# Mutating a nanobody against a Diaporthales HMA domain

A lone aspartate follows an arginine and two lysines along one helix of the target, an HMA domain-containing protein from Diaporthales. This charged stretch and a neighbouring strand form the site for a 117-residue nanobody, numbered here sequentially along its chain. All structures and binding outcomes below come from a model, and none has been measured.

Target sequence: MADSQTFKYHVAMSCGGCSGAVTRVLTKAKDNGDVDNFNVNLKGQYAEFTTKPSNEDAIFQKISKTGKATHKWDSWAAENPEDAAKAEKEAAEEAAKQE

Starting nanobody: EVQLVESGGGLVQPGGSLRLSCVGSGRTDRLFSTGWYRQAPGQEPEFLARIYDDGELDYADSVKGRFTISRDLAKSTVYLQMDYLKPEDTAVYYCNAIEAVTGRDAWGQGTQVTVSS

Predicted complex (target, then binder):
């Protein structure tokens, strides 16, 4: 039961169409039972998904096939610290407004 | 915020048909997809069918050929036509929608379908 983990990736999404492609991939994975939950955030430039660690790479490959540059969040944030901070702030501000 | 209300459930004999409706209200213009799941007592929820914003359809193998999803965009309504119903189809049927931007889902409260003689 508790061996699923949430994985976060930076995904270069410039508009709603871009996040829609990623959302479709993750929706199909969830409906197939391969992903428990997900969140795609355009302002935050990330996709999160919850799955077993052994399945992480398969989901990553499906997201990458959308043609969007995709990297593990921690690696990308380390190389792009100002961009990462801005994205996190914008995502947090959007979430607070919806509360 | 999106609200979903299912209707059309009931008691039907084996071999019969039902059409379920899922009426959306609120910010339905932000929906990426709408679909159906079902859950029988003591069982995990089971995916049945989904219709995406571009009209693409997806069905679980267990219901292909018997269930048909469709929509009426003017009424903000998604339908599940269920034919050749079997006792094994007895469950609470839930409508699920996915929001385009955030990937968050919304669920209705469910409608009971009982297939029994």
């Amino acid at each position: 039961m508790a061996d699923s983990q949430t994985f976060k990736y930076h995904v270069a999404m410039s508009c709603g169409g871009c996040s829609g492609a990623v959302t479709r991939v993750l929706t199909k994975a969830k409906d197939n039972g391969d992903v428990d939950n997900f969140n795609v955030n355009l302002k935050g430039q990330y996709a999160e998904f919850t799955t077993k660690p052994s399945n992480e790479d398969a989901i990553f490959q499906k997201i990458s096939k959308t043609g969007k540059a995709t990297h593990k969040w921690d690696s990308w944030a380390a190389e792009n610290p100002e961009d990462a901070a801005k994205a996190e702030k914008e995502a947090a501000e959007e979430a607070a407004k919806q509360e | 915020e999106v609200q979903l209300v299912e209707s059309g459930g009931g008691l039907v004999q084996p071999g019969g048909s039902l059409r379920l409706s899922c009426v959306g209200s609120g910010r339905t213009d932000r929906l990426f997809s709408t679909g159906w799941y079902r859950q029988a007592p003591g069982q995990e929820p089971e995916f049945l069918a989904r219709i995406y914003d571009d009209g693409e359809l997806d069905y679980a193998d267990s219901v292909k050929g018997r269930f048909t999803i469709s929509r009426d965009l003017a009424k903000s309504t998604v339908y599940l036509q269920m034919d050749y119903l079997k006792p094994e189809d007895t469950a609470v049927y839930y409508c699920n929608a996915i929001e385009a931007v955030t990937g968050r889902d919304a669920w209705g409260q469910g409608t009971q379908v009982t297939v029994s003689s």

At the start, the binder's R50, Y37 and F47 surround that aspartate, target D31. The binder's D53, D54 and E56 pair with target R24, while its F32 and Y52 lie against the helix and its D105 pairs with target K30. Each round mutates the best design so far and is compared with it.

## Round 1: S33E and R104F

The predicted call for S33E with R104F: binding is sharply down. Binder S33, in CDR1, only grazes target T27, and R104, in CDR3, has no lasting contact. The variant cannot be placed reliably. A new carboxylate near target D31 could be unfavourable, but neither mutation is tested alone. Both are dropped.

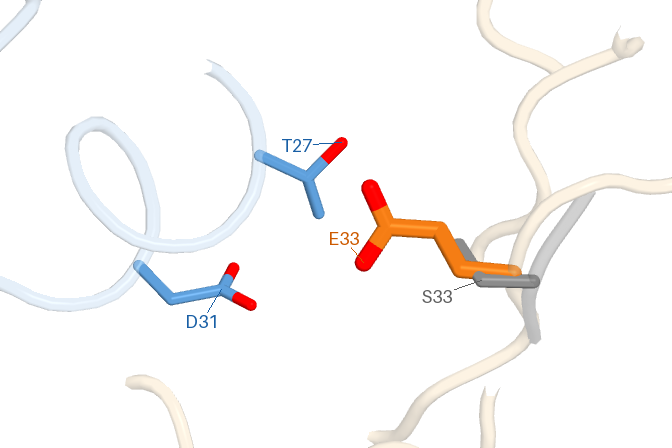
S33E laid onto the earlier pose near target T27 and D31, with the old side chain gray, the new one orange and target residues blue. These views use one predicted model apiece and draw its polar contacts as dashes; the text counts only contacts that most of the models share.

## Round 2: E56D

For this binder, E56D is predicted to be about binding-neutral. The CDR2 glutamate forms salt bridges with target R24 and K28, whereas the shorter aspartate reaches only R24. The link to K28 seems dispensable here while the charge remains. E56 stays.

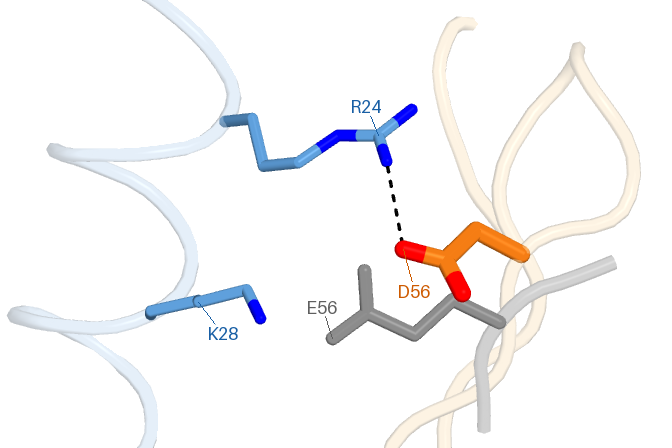
E56D with target R24 and K28.

## Round 3: V101Y

From what the model says, V101Y likely enhances binding. The CDR3 valine just brushes target V40 and N41. Tyrosine rests against target S19 and V40, hydrogen-bonds to S19 and pairs its backbone with that of V40. Its long, polar-tipped ring plausibly helps by spanning helix and strand. Binder I98 also gains target F38, though binder F32 leaves the helix. Y101 is carried forward.

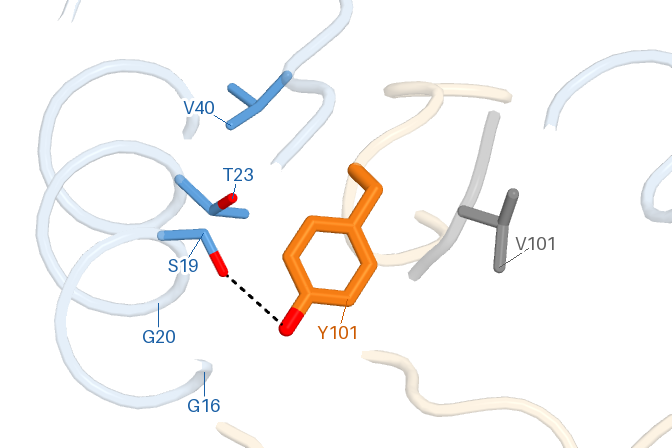
V101Y, with the old binder laid onto the new pose, beside target G16, S19, G20, T23 and V40.

## Round 4: D53S and A100E

The D53S and A100E variant behaves in the model much like the best design so far. Binder D53 by now only skims target R24, and serine loses that touch. At CDR3 position 100, a faint contact with target T23 becomes a backbone hydrogen bond, which does not use the new charge. Neither mutation is kept.

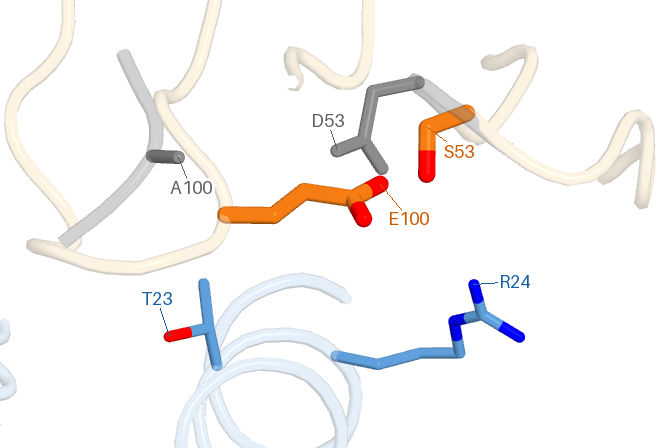
A100E and D53S with target T23 and R24.

## Round 5: G103S

The computed call for G103S: binding is essentially flat. The CDR3 glycine makes a backbone hydrogen bond to target K30. Serine instead sits against target F38 and N39 and hydrogen-bonds to the V40 backbone. Binder F32 regains the helix, but Y101 loses its packing against S19 and its backbone pairing with V40, so gains and losses may cancel. G103 stays.

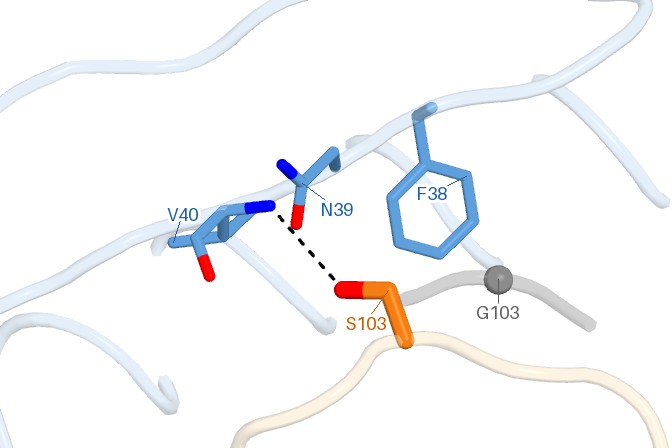
G103S with target F38, N39 and V40.

## Round 6: R50L and Y101K

Together, R50L and Y101K are predicted to hinder binding severely. Leucine removes the CDR2 salt bridge to target D31, and lysine replaces the ring lying against target S19 and V40. No dependable complex emerges, and this round cannot divide the blame. Both are discarded.

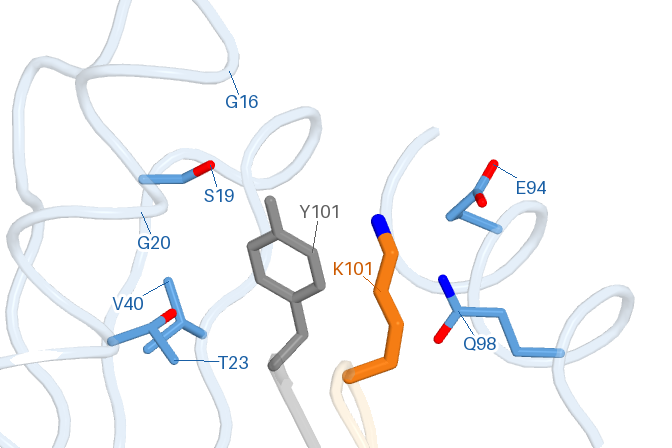
Y101K laid onto the earlier pose, with target G16, S19, G20, T23, V40, E94 and Q98.

## Round 7: G103Y

According to the model, G103Y likely diminishes binding. The glycine's backbone bond to target K30 gives way to a ring that hydrogen-bonds to target S19 and leans on T23 and V40. Binder Y101 loses its packing against S19, and I98 loses target F38. The two tyrosines may be competing for one patch. The mutation is dropped.

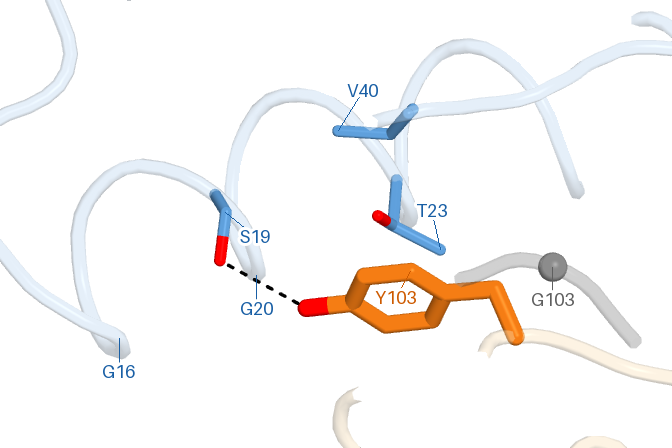
G103Y, with the old binder laid onto the new pose, near target G16, S19, G20, T23 and V40.

## Round 8: E99M

Variant E99M behaves as an improved binder in the prediction. The CDR3 glutamate has no persistent contact, and methionine only grazes target T23, so the effect is probably indirect. The loop rearranges: binder T102 takes over backbone pairing with target V40 from Y101, whose backbone now bonds to T23, while I98 loosens from target F38. M99 is carried forward.

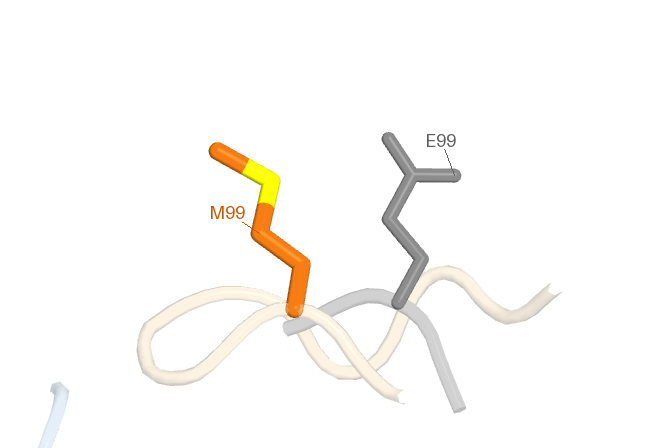
E99M, with no target residue close enough to be drawn.

## Round 9: L31I

Here is the modelled call for L31I: binding is down. Neither side chain at this CDR1 position holds a contact with the target. Neighbouring F32 returns to the helix, while the backbones of binder A100 and Y101 lose target T23. Local contacts do not explain the result. L31 stays.

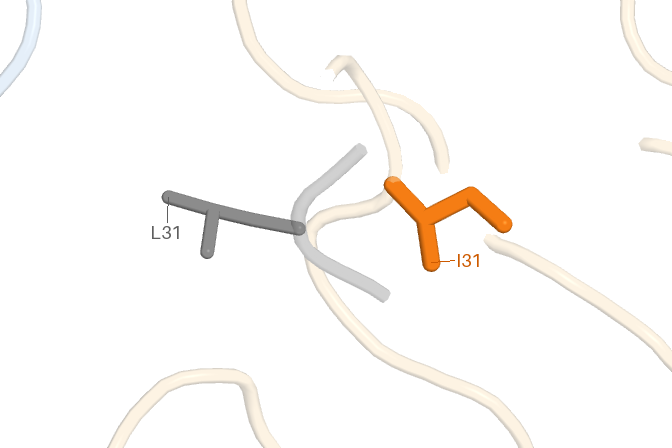
L31I, with no target residue near enough to be shown.

## Round 10: I98T and A100V

For this binder, I98T with A100V is expected to hinder binding. Threonine keeps the isoleucine's light touch on target T27 and F38. Valine loses the alanine's backbone bond to target T23, as does neighbouring Y101, which now meets target L42. Two new β-branched residues may reshape CDR3, though their effects cannot be separated. Neither is kept.

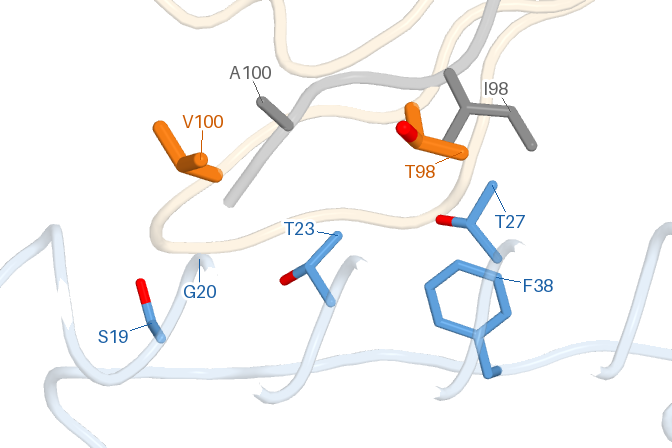
I98T and A100V with target S19, G20, T23, T27 and F38.

## Round 11: Y101I

The model suggests that Y101I likely weakens binding. The tyrosine's backbone bonds to target T23, whereas isoleucine pairs with the backbone of target V40, displacing binder T102. Binder A100 also loses T23. Like the original valine, a branched aliphatic side chain seems to suit this position less well than the ring. Y101 stays.

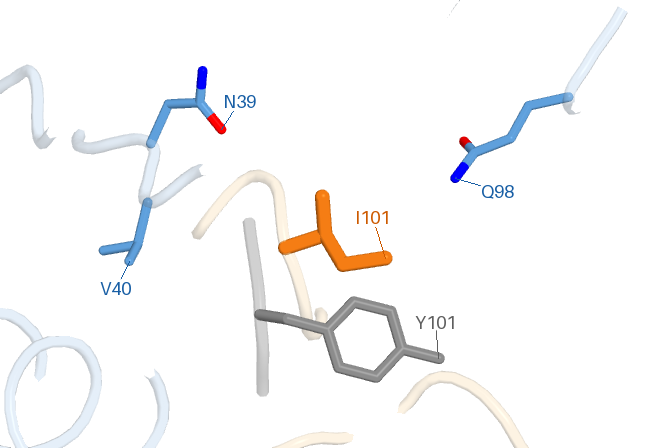
Y101I, with the old binder laid onto the new pose, near target N39, V40 and Q98.

## Round 12: R50L

Variant R50L is modelled as a badly compromised binder. Arginine lies against target T27 and forms a salt bridge with D31. With leucine, the model finds no trustworthy pose, probably because the aspartate loses its countercharge. This mutation could by itself account for round 6, leaving the effect of Y101K unknown. R50 stays.

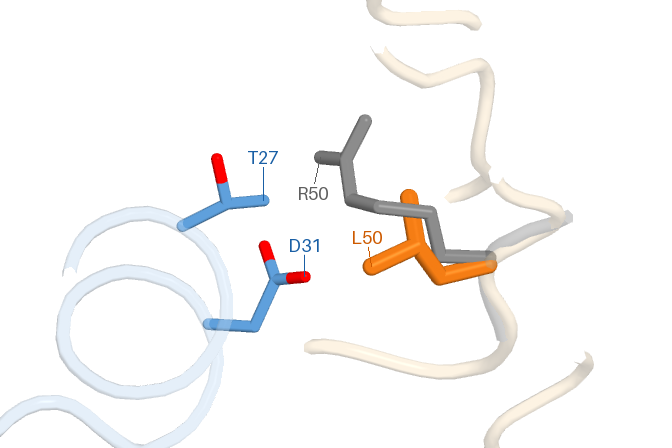
R50L laid onto the earlier pose, with target T27 and D31.

## Round 13: Y52S

The predicted call for Y52S: binding is far down. The CDR2 tyrosine lies across target R24, T27 and K28, whose aliphatic portions offer a surface for a flat ring. Serine reaches none of them consistently, the pose shifts, and CDR3 loses its backbone bonds to target T23. The ring appears to seat the binder on the helix. Y52 stays.

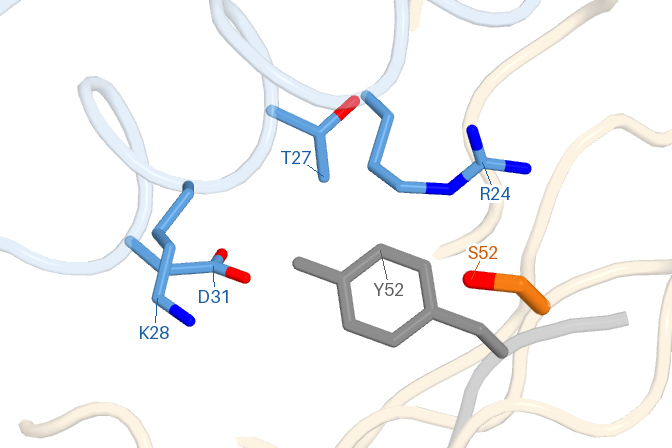
Y52S with target R24, T27, K28 and D31.

## Round 14: G103S and R104L

For this binder, G103S with R104L is predicted to help binding. Where glycine only skims target T23 and F38, serine nestles against F38 and V40 and hydrogen-bonds to N39 and the V40 backbone. Position 104 trades a faint touch on target Q98 for one on N39. Binder F32 regains the helix, while CDR3 gives up its backbone bonds to T23 and T102's pairing with V40.

Serine alone was neutral in round 5, so the gain may depend on L104, on M99 or on the combination. Both mutations are carried forward.

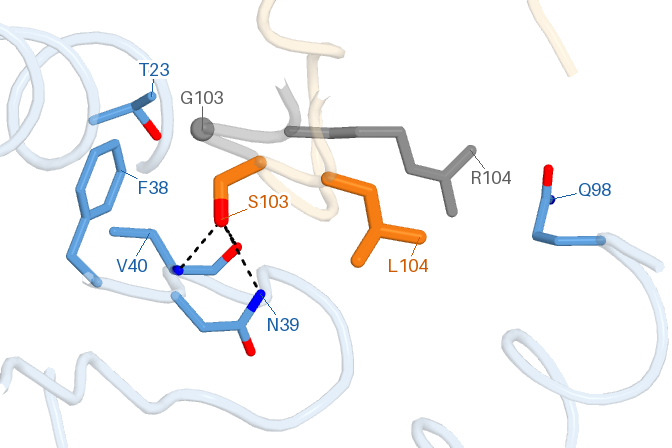
G103S and R104L with target T23, F38, N39, V40 and Q98.

## Round 15: S103A

From what the model says, S103A likely reduces binding. Alanine stays against target V40 and pairs with its backbone, but it loses F38 and cannot make the serine's side-chain hydrogen bonds. Binder T102 also loses its backbone bond to target N39. In this version of the loop, the hydroxyl appears to matter. S103 stays.

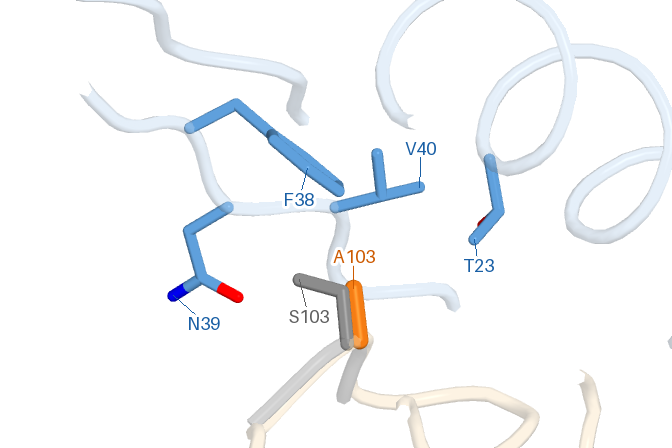
S103A with target T23, F38, N39 and V40.

## Round 16: R50F and E56W

The R50F and E56W variant comes out of the model as a severely compromised binder. Aromatic rings replace the CDR2 charges that pair with target D31 and with R24 and K28, and no credible placement remains. Losing R50 may be enough, given round 12, so E56W cannot be judged separately. Both are discarded.

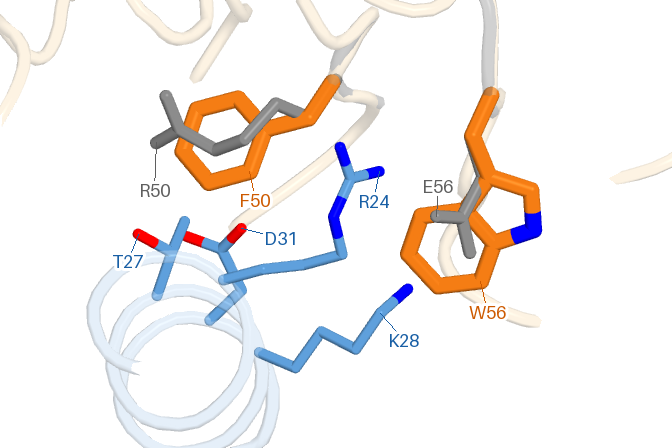
E56W and R50F laid onto the earlier pose, with target R24, T27, K28 and D31.

## Round 17: E56Q and I98T

The computed call for E56Q with I98T: binding is down. Neutral glutamine gives up the salt bridges to target R24 and K28 and only brushes R24. Threonine loses the isoleucine's hold on target F38. Binder D58 also loses its salt bridge to K28, and Y101 moves from target G16 and L42 to S19 and V40. Either mutation could be responsible, and neither is kept.

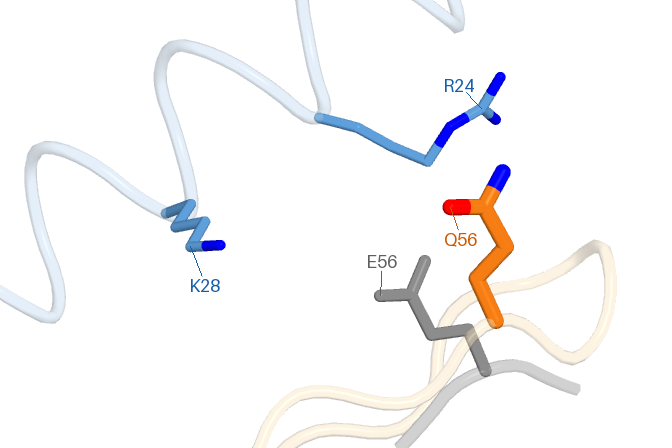
E56Q with target R24 and K28.

## Round 18: R50K

For this binder, R50K is predicted to hinder binding greatly. Lysine preserves the charge of the arginine that meets target T27 and D31, yet no reliable pose is found. Charge alone therefore seems insufficient, and arginine's reach and flat, multi-donor guanidinium group may be what D31 needs. R50 stays.

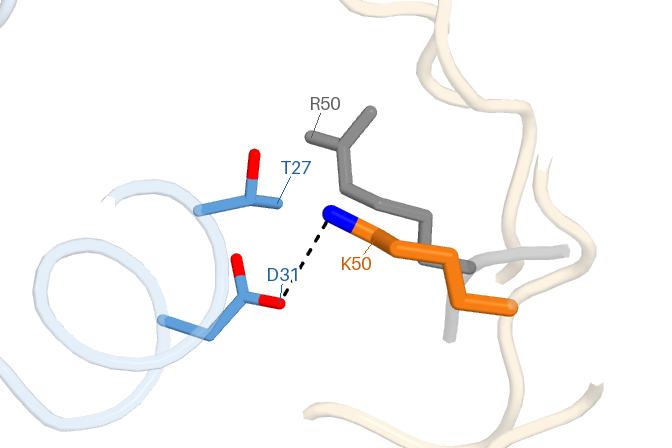
R50K laid onto the earlier pose, with target T27 and D31.

## Round 19: Y101V

By the model's account, Y101V likely diminishes binding by a large margin. Tyrosine now rests against target G16 and L42 and pairs with the L42 backbone, while valine merely grazes target V40 and E94. Binder T102 loses its bond to target N39, and S103 its packing against V40, suggesting that the ring steadies the neighbouring loop. Y101 stays.

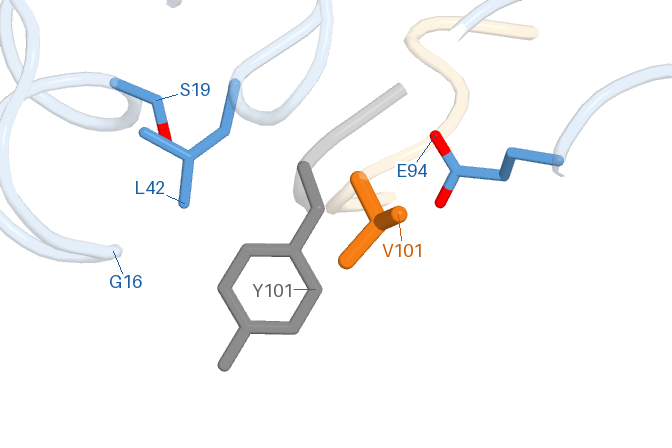
Y101V with target G16, S19, L42 and E94.

## The final design

The best design overall comes from round 14 and carries E99M, V101Y, G103S and R104L, all in CDR3. It is predicted to bind far better than the start, with a confidently modelled interface.

Final nanobody: EVQLVESGGGLVQPGGSLRLSCVGSGRTDRLFSTGWYRQAPGQEPEFLARIYDDGELDYADSVKGRFTISRDLAKSTVYLQMDYLKPEDTAVYYCNAIMAYTSLDAWGQGTQVTVSS

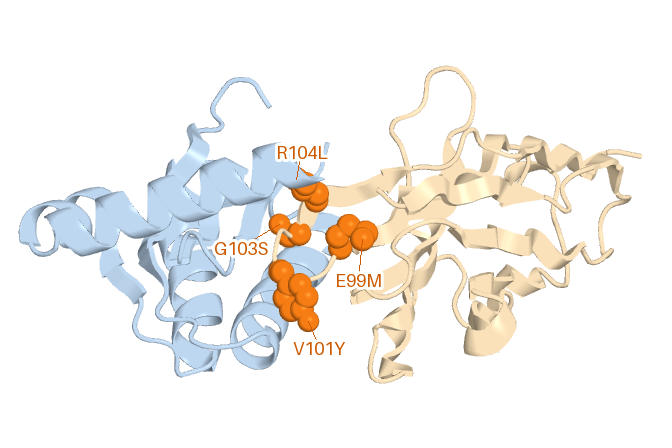
The whole final complex, with the target pale blue, the binder pale orange and side chains that differ from the start as orange spheres.

## What this target wants from a binder

On the helix, the predictions favour arginine at binder position 50, facing target D31 alongside Y37 and F47, and a broad ring at 52 over target R24 and T27. Acidic binder residues at 53, 54, 56 and 58 complement target R24 and K28, with either glutamate or aspartate serving at 56.

Along the strand and adjoining loop, they favour tyrosine at binder position 101, reaching target G16 and L42, and a small hydroxyl side chain at 103, bonding to N39 and V40. That serine scores as a predicted gain only in the company of M99 and L104. Isoleucine at 98, against target F38, looks worth keeping, though it is only ever replaced alongside another mutation.

The predictions argue most strongly against replacing R50, even with lysine, and against shrinking Y52 or Y101. They also disfavour tyrosine or alanine at 103, and isoleucine at binder position 31, despite its lack of direct contact.